Designing a nanobody against a Microbacterium DUF402 domain-containing protein

This site on a DUF402 domain-containing protein from Microbacterium mixes acidic and nonpolar side chains along a helix, with loops and a strand beside it. A binder has to cover the nonpolar surface while accommodating charged groups that are costly to take out of water. All structures here are models, so every effect on binding is a prediction rather than a measurement.

Target sequence: MMLRPVPGTPVTFRWRKWNGGTHWVHACTYLGSDEHGDWFGQRPGDRSNRPGRDFVATHPCVMLLPPVGEWVLTMNAPPHPTRVYIDIAWDARWDEGGEPTAIDMDLDVVDSATRGIWIDDRDEWEEHRVAYGYPREIVAELEALAVDLETAVTAHRPPFDAPTAAHWLGILASLPAPTAP

Starting nanobody: QVQLQESGGGLVQAGGSLRLSCAASGRDFSYYSMGWFRQAPGKEREFVAAIRLSGGTTYDADSVKGRFAISRDNAKNTVYLQMNSLKPEDTAVYYCAAAYVGGGLKIERYYQYWGQGTQVTVSS

Predicted starting complex, target first:
């Protein structure tokens, strides 16, 4: 039953590429779970890095690892222009060491206050499906999933709605300040 | 937060046809991808067919491909399984299931809500 950390626990969320290569690593805090899955947050000062890129969060966000291991949701605190950012993924799960992990599958679903709602990075998707050799069945499944997610985001269905974001951002904001230098 | 109720099961002769229905109540039916699974006596429950929430994409198990067709009517909050050319091997309890947005619709653990099942018996 219980393989989850205590809410408030620091957790590293580790992305990989299809070939096993390194990708984004996010310093997060575990927030708890609901019917949509497990929730994490980043606060200003939390690091995200990958080879050649390194930065520190300037705004709060919350992230969802759903029980279905094929997407990961990020919702940013207002007034950030990107309200919803969904990474299409493969094998998103908790690993044996208790670290959330996922394979980046290139496609994203985005809701931006200034640009609207769309499926992003189709060019990267087309390149990588050939270069990494994504199986045809997985490609077809993830393209259909991206359309389903775009539909759900457009309709503001939970968990992609403002009340769900406000709830988890509120929990993140209520945590004690991180141990600062 | 969705309740599912199957209907349309029964006894049918081999080679015959049957249409199962699954009525959903509670939350908006259009939120869910829908699937049919079946369990024969002494066997594990297995995937039969699924349809995505957008309604355009369907999946079938190899054992039923070309014989069974899943469809949905969002206005009636109902998903259907049309079963043609039935064989004795299709005898099972058939379960309707709903998955909130998900990718792996052939995998039963991705479905959050399940009906009680309806018996289909195919006589030789």
């Amino acid at each position: 039953m219980m393989l989850r950390p205590v809410p408030g626990t620091p957790v590293t969320f580790r992305w990989r590429k299809w070939n096993g290569g390194t990708h984004w690593v996010h310093a997060c805090t575990y927030l708890g779970s609901d019917e949509h899955g497990d929730w994490f947050g980043q606060r200003p000062g939390d690091r995200s890095n990958r080879p050649g890129r390194d930065f520190v969060a300037t705004h709060p966000c919350v992230m969802l690892l759903p029980p279905v291991g094929e997407w990961v949701l990020t919702m940013n605190a207002p007034p950030h222009p990107t309200r919803v950012y969904i990474d299409i993924a493969w094998d998103a799960r908790w690993d044996e060491g208790g670290e959330p992990t996922a394979i980046d599958m290139d496609l994203d679903v985005v809701d931006s206050a200034t640009r609207g709602i769309w499926i992003d990075d189709r060019d990267e998707w087309e390149e990588h499906r050939v270069a990494y050799g994504y199986p045809r069945e997985i490609v077809a499944e993830l393209e259909a999933l991206a359309v389903d997610l775009e539909t759900a985001v457009t309709a503001h269905r939970p968990p992609f709605d403002a009340p769900t974001a406000a709830h988890w951002l509120g929990i993140l904001a209520s945590l004690p300040a991180p141990t600062a230098p | 937060q969705v309740q599912l109720q199957e209907s349309g099961g029964g006894l049918v002769q081999a080679g015959g046809s049957l249409r199962l229905s699954c009525a959903a109540s509670g939350r908006d039916f259009s939120y869910y991808s829908m699937g049919w699974f079946r369990q024969a006596p002494g066997k594990e429950r297995e995937f039969v067919a699924a349809i995505r929430l957008s309604g355009g994409t369907t999946y079938d198990a190899d054992s039923v491909k070309g014989r069974f067709a899943i469809s949905r009517d969002n206005a009636k909050n109902t998903v259907y399984l049309q079963m043609n050319s039935l064989k004795p091997e299709d005898t099972a309890v058939y379960y309707c299931a709903a998955a909130y947005v998900g990718g792996g619709l052939k995998i039963e653990r991705y479905y959050q809500y399940w009906g009680q099942g309806t018996q289909v018996t195919v006589s030789s």

Residues are numbered sequentially along each chain, not by an antibody scheme. At the start, the binder's CDR2 lies against the target helix around Asp148, CDR1 meets target Arg157, and CDR3 reaches the helix and the loops carrying target Glu70 and Pro158.

1. The first mutant changes binder Val101 to Ile in CDR3, where valine rests against target Leu149. It far outperforms the starting design in silico and becomes the best design so far. Isoleucine keeps that contact and also reaches target Phe160, so its extra carbon probably fills nonpolar space that valine leaves open.

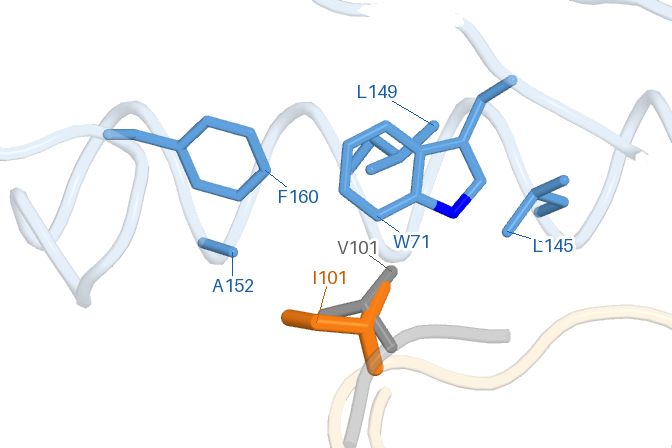
Val101 to Ile, with the old side chain in gray, the new one in orange, and target residues including Leu149 and Phe160 in blue. Here and below, any dashes link polar atoms that lie close in one sampled model; the text follows the consensus of the predictions, so the two can differ.

2. Binder Gly104 to Arg adds a side chain to a CDR3 residue whose backbone hydrogen-bonds to target Glu70. The mutation is expected to enhance affinity greatly, and it joins Ile101 in the best design so far. Arginine lies against target Glu70 and Trp90 and forms a salt bridge with Glu141. A long, positive side chain plausibly suits this mix of acids and an aromatic ring. Elsewhere, binder Asp28 gains a salt bridge to target Arg157, and binder Tyr31 reaches target Ala155.

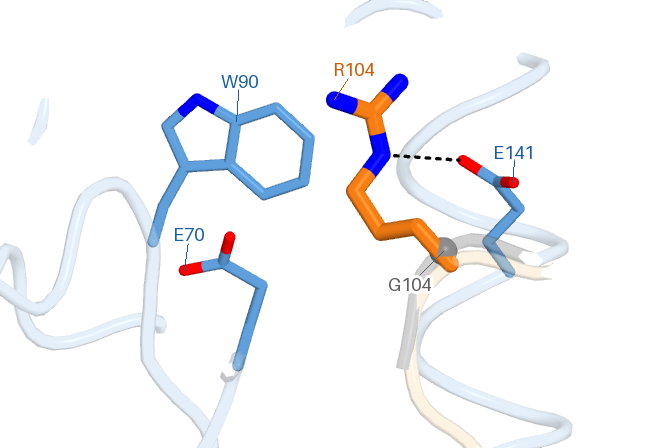
Gly104 to Arg, with target Glu70, Trp90 and Glu141.

3. Next door, binder Gly103 to Val replaces a residue that only grazes target Gly69 and Leu145. This mutant ranks far lower than the best design so far, and glycine stays. Valine contacts target Glu70, Trp90, Glu141 and Leu145, while binder Leu53 loses target Thr151 and the Asp28 salt bridge disappears. The branched side chain may crowd the acids or restrict a loop shape that glycine allows.

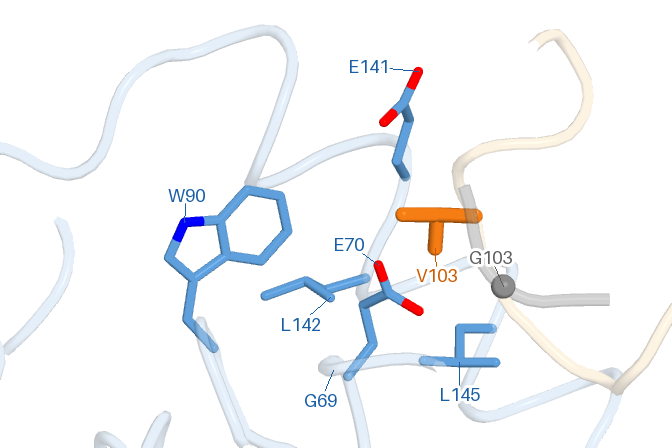
Gly103 to Val, among target Glu70, Trp90, Glu141 and Leu145.

4. Binder Tyr59 to Leu alters a CDR2 residue that lightly brushes target Glu141 and Ala144. The mutant is predicted to bind worse and is set aside. Leucine makes no lasting contact with the target. So little is lost locally that the contacts do not explain the result well, though tyrosine may help support the binder's own loops.

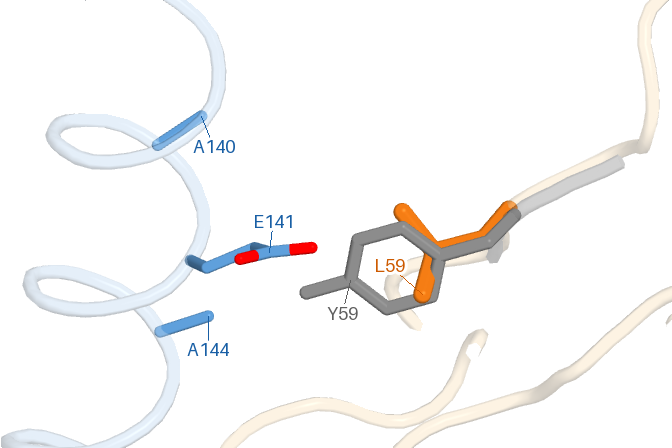
Tyr59 to Leu, with target Ala140, Glu141 and Ala144.

5. In CDR2, binder Leu53 to Gln puts an amide where leucine touches target Asp148 and Thr151. It underperforms in silico, so leucine is retained. Glutamine keeps only the Asp148 contact, which suggests that a compact nonpolar group fits better beside the threonine.

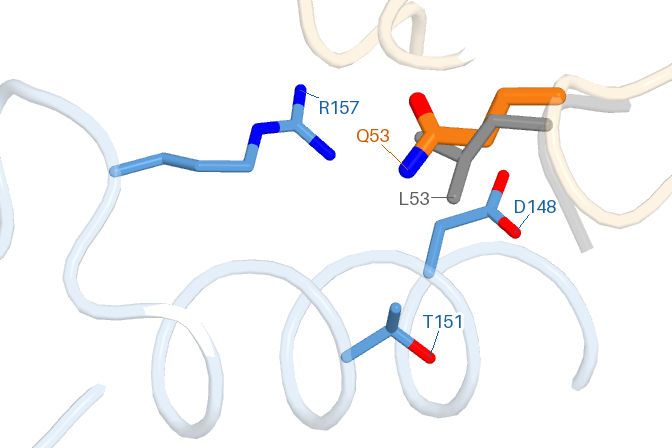
Leu53 to Gln, with target Asp148, Thr151 and Arg157.

6. Binder Arg52 to Leu replaces a CDR2 side chain that lies along target Ala144 and Asp148 and forms a salt bridge with the latter. The mutation is predicted to be very harmful and is dropped. Leucine still touches both residues but cannot pair with the acid, making the missing charge interaction the likely cause.

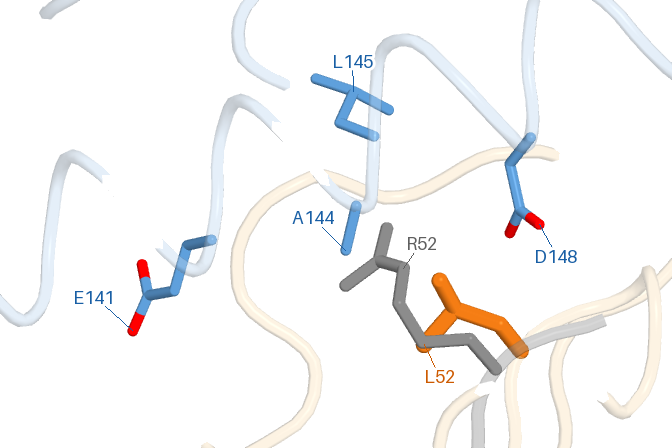
Arg52 to Leu, beside target Ala144, Leu145 and Asp148.

7. Binder Ser54 to Thr adds a methyl group to a CDR2 residue that hydrogen-bonds to target Asp148 through both backbone and side chain. The mutant ranks about level with the best design so far, which keeps serine. Threonine preserves both bonds and also sits against target Val147, Asp148 and Thr151. That extra contact apparently adds little.

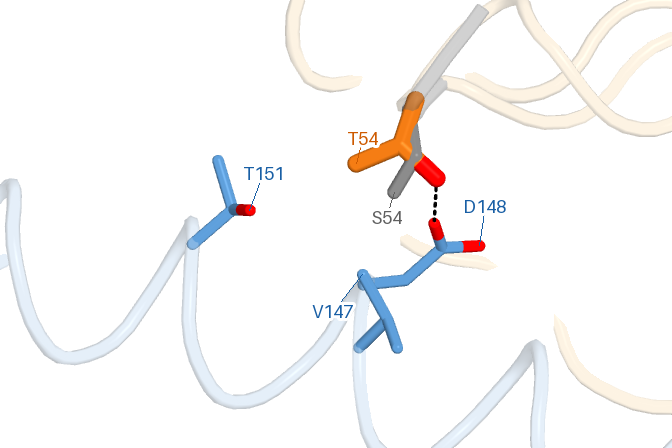
Ser54 to Thr, with target Val147, Asp148 and Thr151.

8. In CDR3, binder Tyr100 to Glu swaps out a residue that leans on target Pro158 and hydrogen-bonds to its backbone. The change is expected to reduce affinity and is not kept. Glutamate finds no stable partner on the target, probably because it has neither a ring to cover the proline nor a donor for the backbone carbonyl.

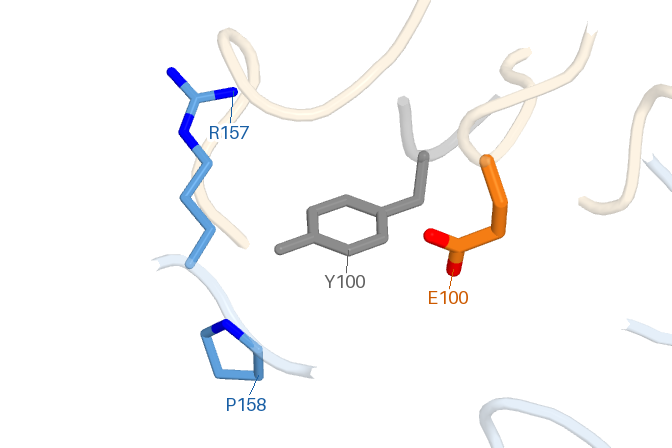
Tyr100 to Glu, with target Arg157 and Pro158.

9. Binder Ile101 to Leu moves the branch point of a side chain that now contacts target Leu149, Ala152 and Phe160. It is predicted to be harmless but no help, so isoleucine stays. Leucine keeps Leu149 and Phe160 and trades Ala152 for target Trp71, to which its backbone also hydrogen-bonds. Either isomer seems to suit this nonpolar patch. Binder Asp28 loses its salt bridge here too, so that loss alone is unlikely to explain the lower-ranking mutants that share it.

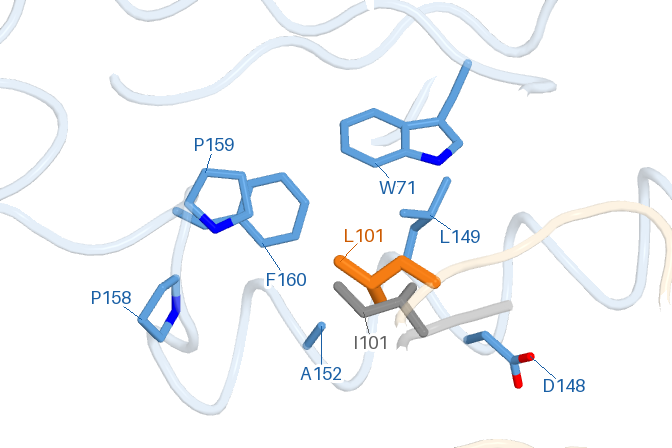
Ile101 to Leu, among target Trp71, Leu149, Ala152 and Phe160.

10. Binder Tyr100 to Phe keeps the ring found beside target Pro158 and removes the hydroxyl that bonds to its backbone. This mutant ranks lower and is discarded. The ring now contacts target Pro159 and Phe160 instead. Together with the glutamate result, this suggests that the position needs the hydrogen bond of tyrosine, and that a ring alone is not enough.

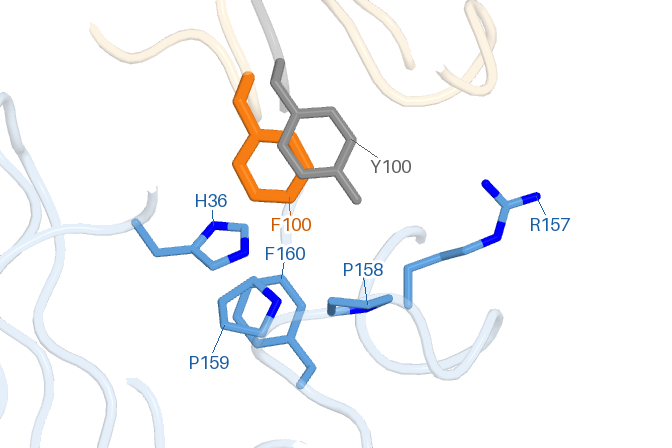
Tyr100 to Phe, near target Pro158, Pro159 and Phe160.

11. Binder Arg52 to Ser puts a small polar residue in place of the salt-bridge partner of target Asp148. The mutant is predicted to bind far worse, and arginine remains. Serine scarcely reaches Asp148 and no longer meets target Ala144, so polarity without length or charge appears insufficient.

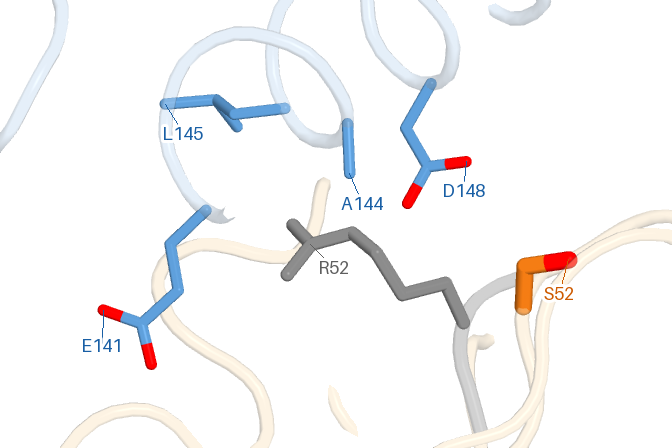
Arg52 to Ser, with target Ala144, Leu145 and Asp148.

12. Binder Tyr110 to Phe changes a CDR3 residue that covers target Val68 and Gly69 and hydrogen-bonds to Glu70. Predicted binding is essentially unchanged, and tyrosine is kept. Phenylalanine touches all three residues without the hydrogen bond, so this hydroxyl seems dispensable, unlike that of binder Tyr100.

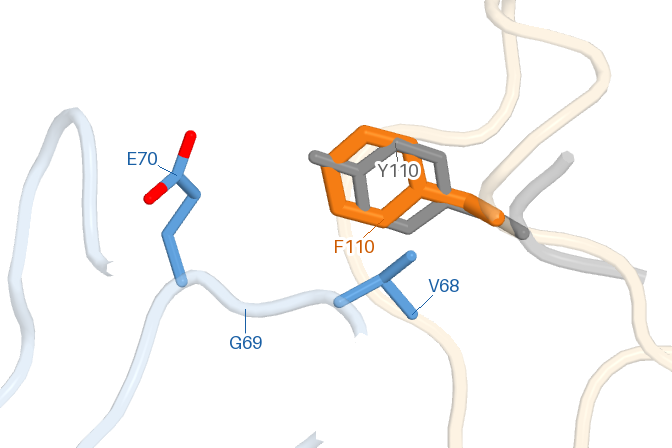
Tyr110 to Phe, with target Val68, Gly69 and Glu70.

13. In CDR1, binder Tyr31 to His shrinks a ring that spans target Thr151, Ala155 and Arg157. The mutant underperforms in silico and is not carried forward. Of the three, histidine touches only Arg157, adding a backbone hydrogen bond to it. The broader reach of tyrosine is probably worth more than that bond.

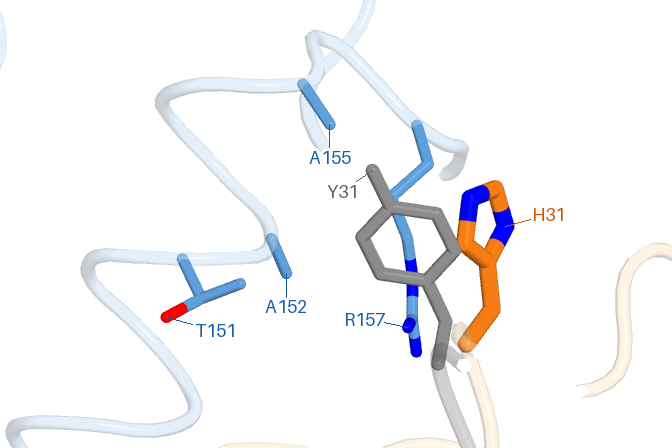
Tyr31 to His, near target Thr151, Ala155 and Arg157.

14. Binder Tyr110 to Asp substitutes a short acid for the ring beside target Val68, Gly69 and Glu70. It is expected to reduce affinity sharply and is rejected. The ring's contacts vanish, and aspartate sits close to the equally negative Glu70. Binder Arg104 also switches its salt bridge from target Glu141 to Glu70. Repulsion and lost surface coverage probably both contribute.

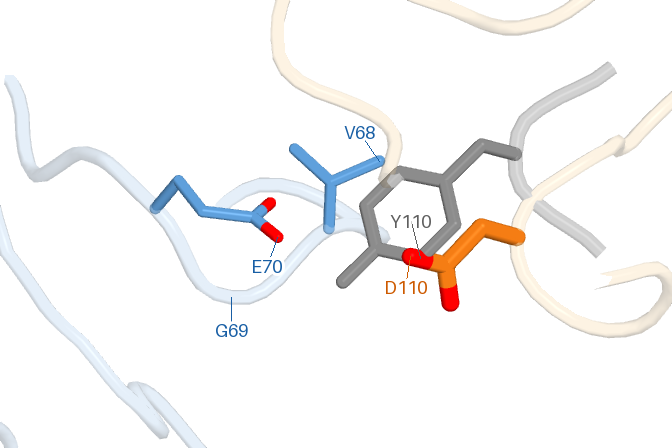
Tyr110 to Asp, with target Val68, Gly69 and Glu70.

15. Binder Ser54 to Arg brings a long, positive side chain to a position hydrogen-bonded to target Asp148. The mutation is predicted to be neutral, so serine stays. Arginine rests against target Thr151, with neither the hydrogen bonds nor a salt bridge to Asp148. Those bonds may matter little, or the new contact may offset their loss.

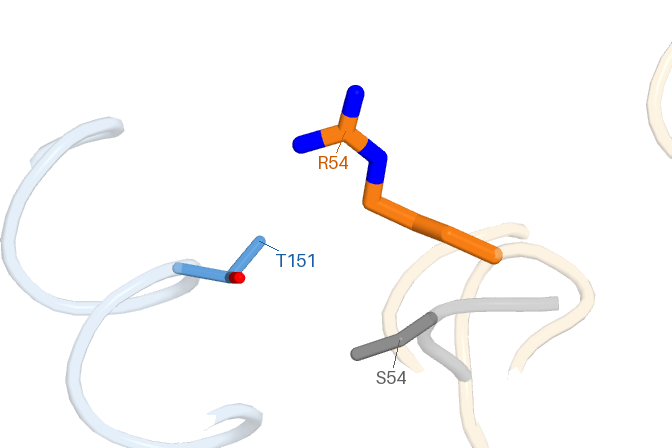
Ser54 to Arg beside target Thr151, with the old binder superimposed on the new pose.

16. Binder Leu53 to Trp enlarges the side chain lying against target Asp148 and Thr151. The mutant ranks far lower, and leucine is kept. Tryptophan holds both contacts and adds target Ala152, but binder Arg52 no longer fits closely against Asp148. The bulky ring may be disturbing its neighbor.

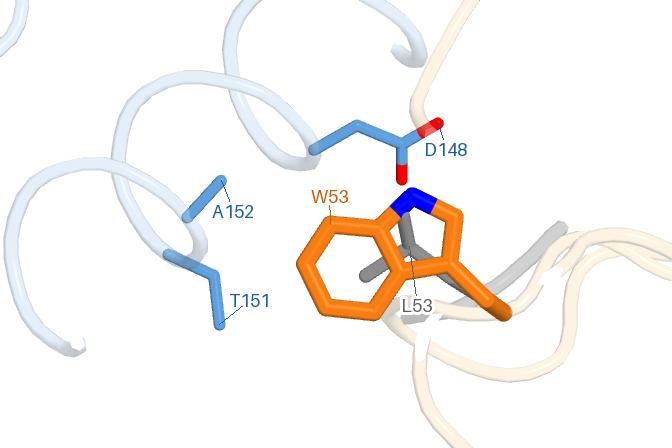
Leu53 to Trp, with target Asp148, Thr151 and Ala152.

17. Binder Arg52 to Met places a long, uncharged chain where arginine touches target Ala144 and pairs with Asp148. It is predicted to bind much worse and is not adopted. Methionine contacts target Ala144, Leu145 and Asp148, and the binder shifts on the target. As with leucine and serine, the salt bridge is gone, which again points to the charge.

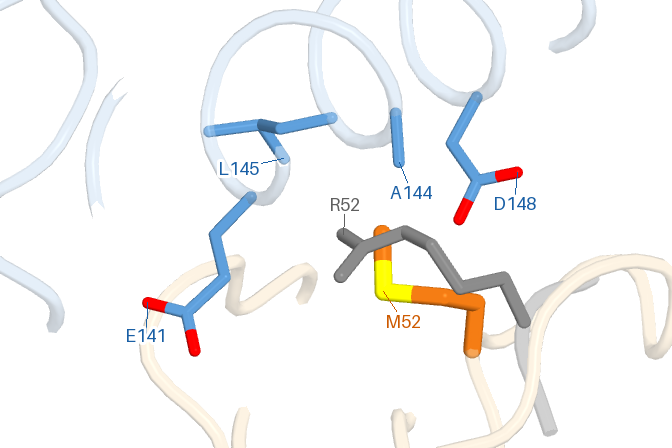
Arg52 to Met, beside target Ala144, Leu145 and Asp148.

The best design overall is the second mutant, which carries Val101 to Ile and Gly104 to Arg. It far outperforms the starting nanobody in silico, and its interface is modeled with confidence.

Final nanobody: QVQLQESGGGLVQAGGSLRLSCAASGRDFSYYSMGWFRQAPGKEREFVAAIRLSGGTTYDADSVKGRFAISRDNAKNTVYLQMNSLKPEDTAVYYCAAAYIGGRLKIERYYQYWGQGTQVTVSS

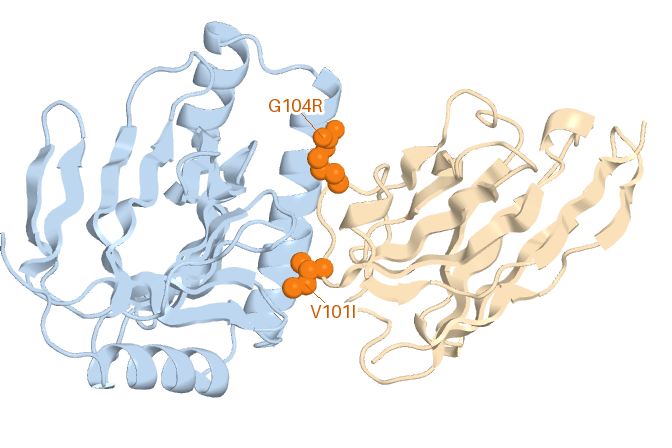
The final complex, with the target in pale blue, the binder in pale orange, and binder side chains Ile101 and Arg104 as orange spheres.

The predictions favor a binder that pairs arginines with the acids of the target helix: Arg52 with target Asp148, and Arg104 with target Glu141. They also favor isoleucine or leucine at binder position 101, large enough to reach both target Leu149 and Phe160. Aromatic residues support this core. Binder Tyr31 spans target Thr151, Ala155 and Arg157, binder Tyr100 offers its hydroxyl to the backbone of target Pro158, and either tyrosine or phenylalanine at binder position 110 covers the loop around target Val68.

Elsewhere in the binder, the models prefer Leu53, Tyr59 and Gly103 to the replacements tried, while position 54 accepts serine, threonine or arginine. They argue most strongly against removing the charge at 52, putting an acid at 110, and adding bulk as tryptophan at 53 or valine at 103, even though those larger side chains touch more of the target.